The target is a VRR-NUC domain-containing protein: MTYEEMKAKYCGTNIRRKPKSEEHKIQASCIRWFRLQYPQLRNILFAVPNAARRSARNGAYMKEEGMLSGVADLILLKSNRFYGALCIEMKKPGEYQRTVQKEWQKECEAAGNKYVVCRSLDDFIKVVTDYLNNM

The starting antibody Fv, numbered sequentially along its heavy (H:) and light (L:) chains, is: VH: QVELVQSGAEVKKPGESLKISCKGSGYTFTPYNIGWVRQAPGKGLEWMGEIYPNFDAIEYSPSFQGQVTISADKSISTAYLQWSSLKASDTAMYYCARKNIRGLALDYWGQGTLVTVSS VL: DIALTQPASVSGSPGQSITISCTGTSSDTDELKFLSWYQQHPGKAPKLMIYEVSKRPSGVSNRFSGSKSGNTASLTISGLQAEDEADYYCSSGKENPYVAVFGGGTKLTVL

Every structure and binding outcome here is computed rather than measured.

## Trial 1

We begin with H:Y52D/H:K99T, and the predicted effect is strongly negative. In the parent sequence, H:Tyr52 in CDR-H2 rests against target Tyr38, while H:Lys99 in CDR-H3 hydrogen-bonds to the backbone of target Leu36 and Gln37. The variant cannot be placed reliably, perhaps because threonine lacks lysine's reach.

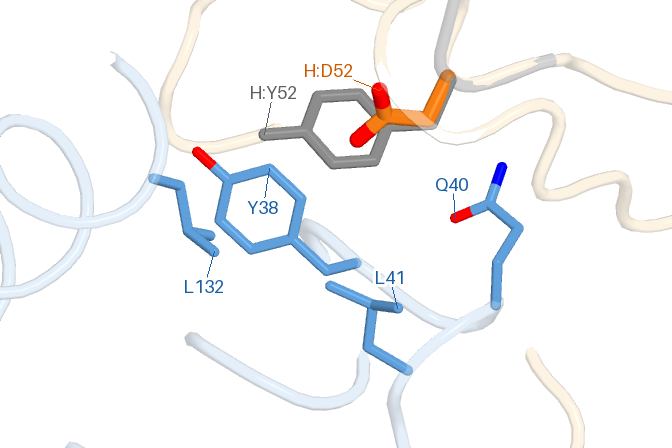
H:Y52D is overlaid on the parent pose near target Tyr38, with the old side chain gray, the new one orange and target residues blue. The close-ups each come from a single predicted structure, whose polar contacts are dashed; the text follows the consensus of the predictions, so the two can differ.

## Trial 2

H:K99V/L:K94T is computed to be highly unfavorable. Valine's side chain cannot make the hydrogen bonds of H:Lys99, and no dependable complex emerges. Since L:Lys94 in CDR-L3 only grazes target Leu36, the heavy-chain mutation is the likelier cause.

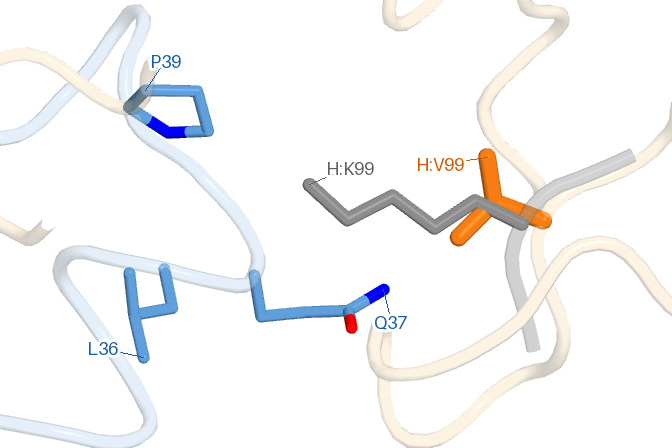
H:K99V is overlaid on the parent pose beside target Leu36 and Gln37.

## Trial 3

Next, L:E95D/L:Y98R is predicted to impair binding severely. In CDR-L3, L:Glu95 forms salt bridges with target Arg32 and Arg35, and L:Tyr98 covers target Leu36 and Pro39. The variant's placement is uncertain, but aspartate may fall short of those arginines, and the new arginine adds positive charge near them.

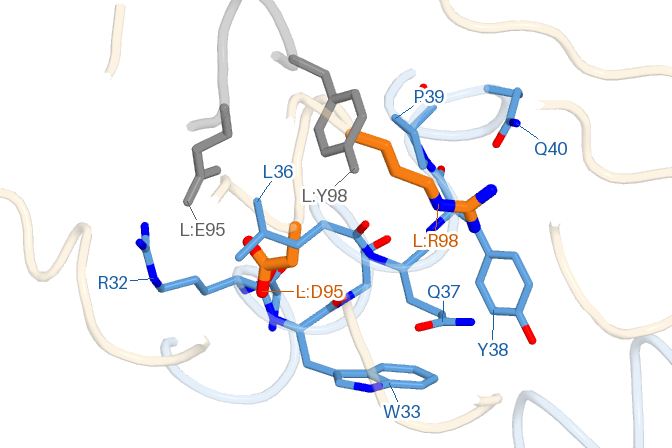
L:E95D/L:Y98R is overlaid on the parent pose near target Arg32, Leu36 and Pro39.

## Trial 4

With H:N33Y/H:N54F, predicted affinity is much lower. H:Asn33 in CDR-H1 hydrogen-bonds to target Gln40, and H:Asn54 in CDR-H2 to the backbone of target Leu132. Bulky rings may fit these polar sites poorly, and no convincing binding mode appears.

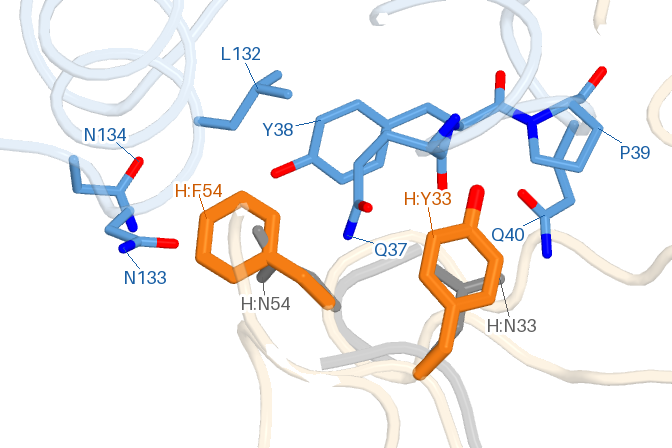
H:N33Y/H:N54F is overlaid on the parent pose near target Gln40 and Leu132.

## Trial 5

H:F55I/H:K99R has a strongly negative predicted effect. H:Phe55 in CDR-H2 lies against target Leu41, Lys78 and Leu132. Isoleucine stays hydrophobic and arginine keeps the charge of H:Lys99, yet the complex becomes uncertain, suggesting that shape matters at one or both sites.

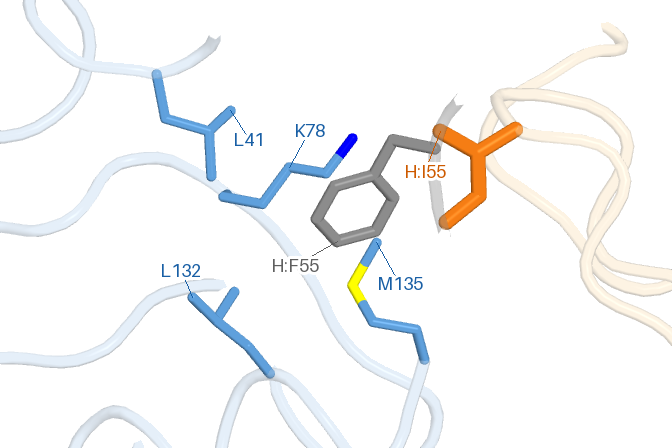
H:F55I is shown with target Leu41, Lys78, Leu132 and Met135.

## Trial 6

H:A57S/H:L104E is computed to be very unfavorable. H:Ala57 in CDR-H2 bonds to target Gln40 through its backbone, as serine could too. H:Leu104 in CDR-H3 nestles against target Trp33, Leu36 and Gln37, where burying a carboxylate is probably costly, though the variant yields no trustworthy structure to check.

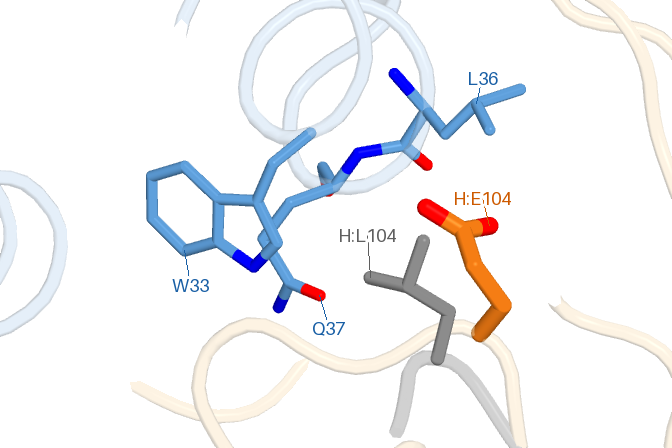
H:L104E is overlaid on the parent pose beside target Trp33, Leu36 and Gln37.

## Trial 7

For H:P31L/H:R102M, predicted affinity is far lower. H:Pro31 in CDR-H1 touches target Asn133, while H:Arg102 in CDR-H3 pairs with target Asp122 and leans on target Ile125. Neutral methionine cannot keep that salt bridge, which may explain why the variant has no settled placement.

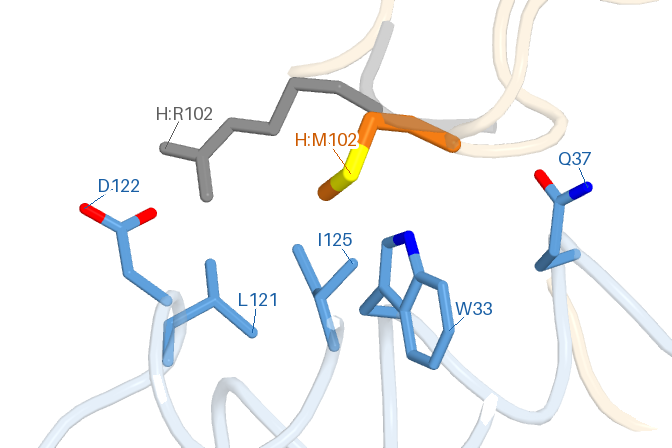
H:R102M is overlaid on the parent pose near target Asp122 and Ile125.

## Trial 8

L:G93A/L:K94D is predicted to improve binding, and the variant replaces the start as the parent sequence. In CDR-L3, L:Gly93 only skims the target, whereas L:Ala93 makes a backbone hydrogen bond to target Arg32. Position L:94 remains marginal, and the hydrogen bonds from H:Asn33 and H:Ala57 to target Gln40 disappear. Alanine may steady the loop, but its effect is not isolated.

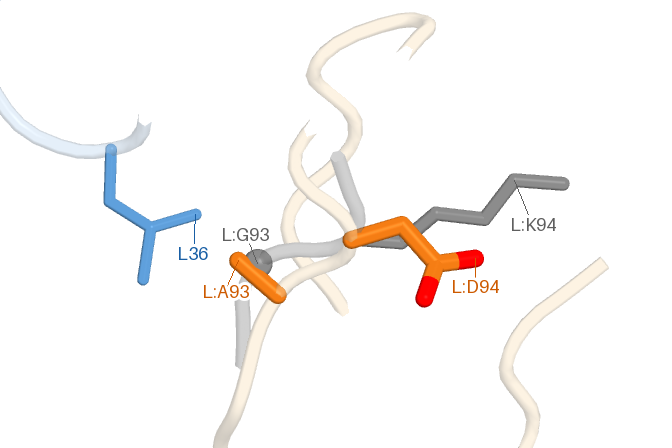
L:G93A/L:K94D is shown with target Leu36.

## Trial 9

H:Y52N/L:D94K is computed to be favorable, so both mutations enter the parent sequence, restoring L:Lys94. H:Tyr52, by now resting on target Pro39 and Gln40, gives way to an asparagine that hardly meets the target. Elsewhere, L:Asn96 gains a hydrogen bond to target Arg42, while L:Glu95 leaves target Leu36. Contacts at the mutated sites do not explain the gain.

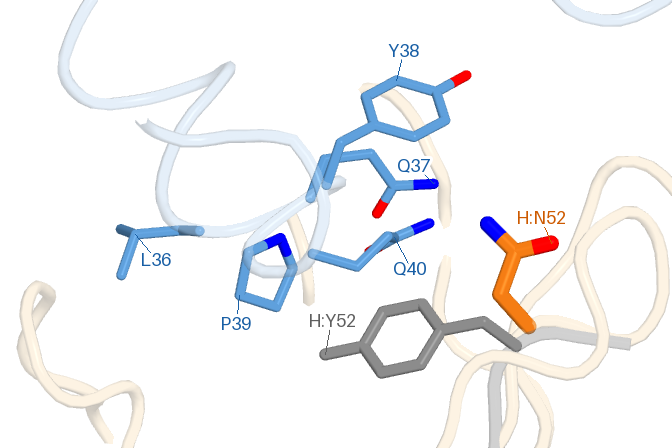
H:Y52N is shown with target Tyr38, Pro39 and Gln40.

## Trial 10

The predicted effect of H:L104R/L:D30G is strongly negative. H:Arg104 keeps leucine's packing and adds hydrogen bonds to target Gln37 and the Leu36 backbone, but H:Lys99 loses its own bond to that backbone. In CDR-L1, glycine gives up the packing and backbone hydrogen bond of L:Asp30 with target Arg32. These losses may outweigh the new bonds.

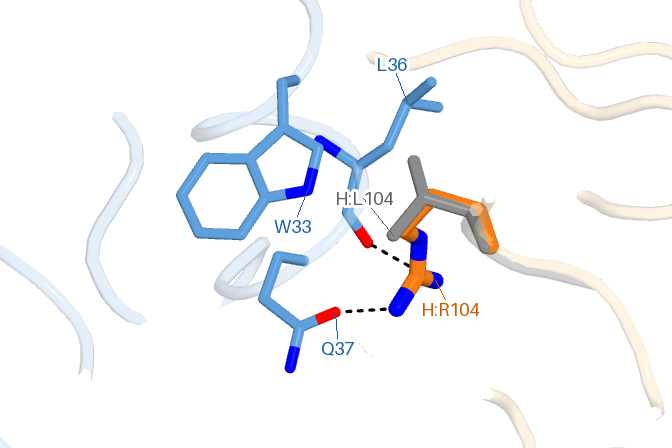
H:L104R is shown with target Trp33, Leu36 and Gln37.

## Trial 11

With H:P31H/L:K33E, predicted affinity is higher, and both mutations join the parent sequence. Histidine touches target Asn133 as proline does. In CDR-L1, L:Lys33 sits against target Ser29 and the like-charged Arg32; glutamate keeps that packing, hydrogen-bonds to the serine and forms a salt bridge with the arginine. L:Asp30 also gains a salt bridge there, although it and L:Ala93 lose their backbone bonds to that arginine. The charge reversal is the more plausible contributor.

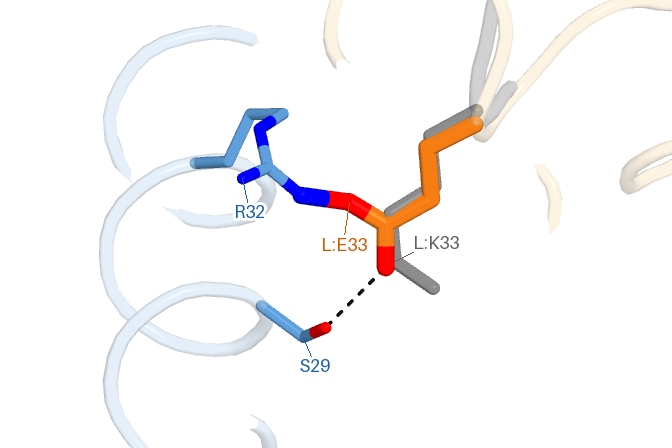
L:K33E is shown with target Ser29 and Arg32.

## Trial 12

H:F55D/H:L104F is predicted to impair binding. H:Phe55 now covers target Tyr38, Leu132 and Met135, and H:Leu104 still meets target Trp33, Leu36 and Gln37. Neither replacement holds a lasting contact, though new hydrogen bonds form nearby. Aspartate probably suits its hydrophobic patch poorly, and phenylalanine may be too large for leucine's place.

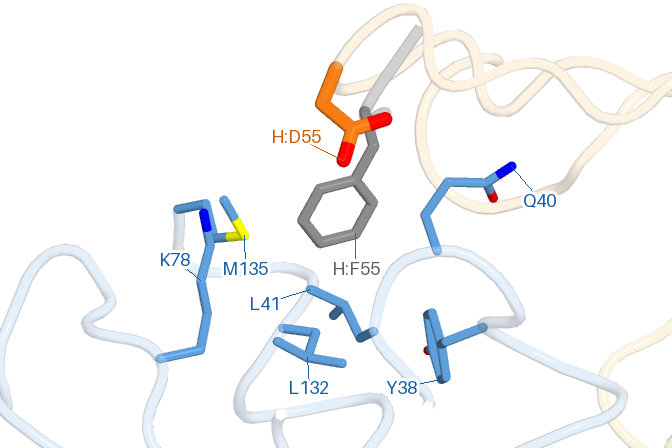
H:F55D is shown with target Tyr38, Leu132 and Met135.

## Trial 13

H:N33H/H:L104A is computed to be unfavorable. Where H:Asn33 only brushes target Gln37, histidine packs and hydrogen-bonds. However, alanine loses the contacts of H:Leu104, and L:Glu95 loses its salt bridge to target Arg35. The added polar contacts apparently do not compensate.

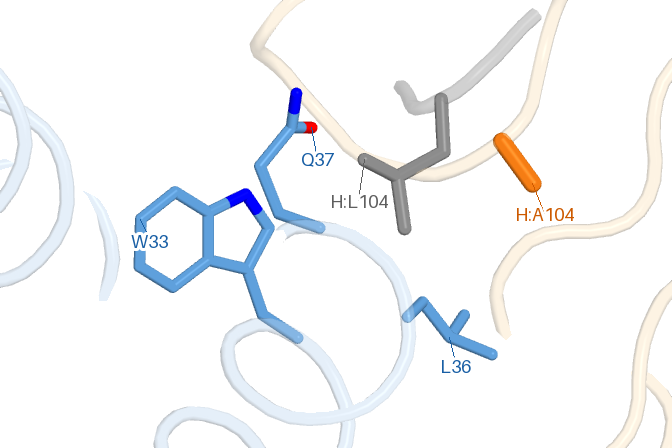
H:L104A is shown with target Trp33, Leu36 and Gln37.

## Trial 14

For H:R102K/H:L104S, predicted affinity is lower. Lysine keeps the charge of H:Arg102 but loses its salt bridge to target Asp122 and its packing against target Leu121. Serine trades leucine's packing for a hydrogen bond to target Gln37. Either loss could account for the result.

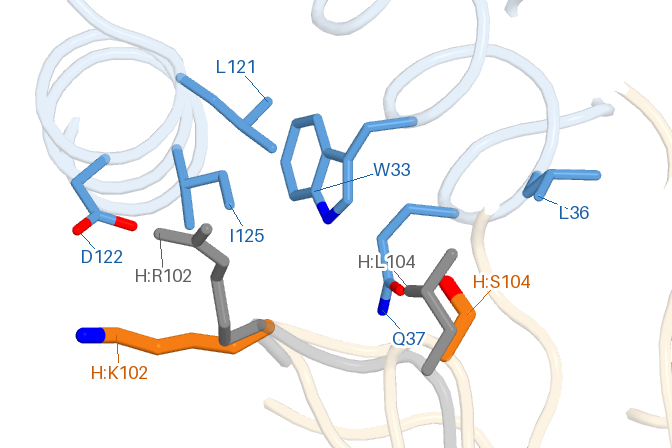
H:R102K/H:L104S is shown with target Trp33, Gln37, Leu121 and Asp122.

## What the predictions favor

The best design comes from trial 11 and carries H:P31H/H:Y52N/L:K33E/L:G93A. Its interface is modelled confidently, and its predicted binding is far better than the start's.

Its sequence is: VH: QVELVQSGAEVKKPGESLKISCKGSGYTFTHYNIGWVRQAPGKGLEWMGEINPNFDAIEYSPSFQGQVTISADKSISTAYLQWSSLKASDTAMYYCARKNIRGLALDYWGQGTLVTVSS VL: DIALTQPASVSGSPGQSITISCTGTSSDTDELEFLSWYQQHPGKAPKLMIYEVSKRPSGVSNRFSGSKSGNTASLTISGLQAEDEADYYCSSAKENPYVAVFGGGTKLTVL

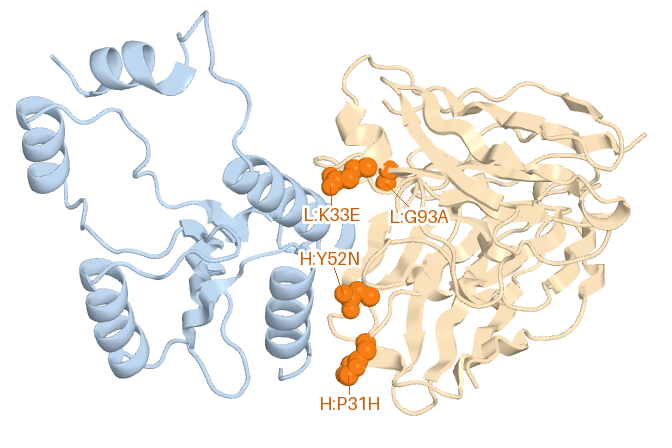
The final complex shows the target in pale blue, the binder in pale orange and side chains differing from the start as orange spheres.

The predictions favor acidic side chains facing target Arg32 and Arg35, supplied by L:Asp30, L:Glu33 and L:Glu95. They favor hydrophobic cover around target Trp33 and Leu36 from H:Leu104, L:Phe34 and L:Tyr98, and the ring of H:Phe55 against target Leu132. H:Lys99 and H:Asn54 provide hydrogen bonds to the target backbone, while H:Arg102 pairs with target Asp122.

Because the mutations come in pairs, individual preferences remain inferences. Still, every variant replacing H:Phe55, H:Lys99, H:Arg102 or H:Leu104 is predicted to bind less well. The predictions argue against putting charge on the hydrophobic patches, trading packing for extra hydrogen bonds, or treating side chains of equal charge as interchangeable.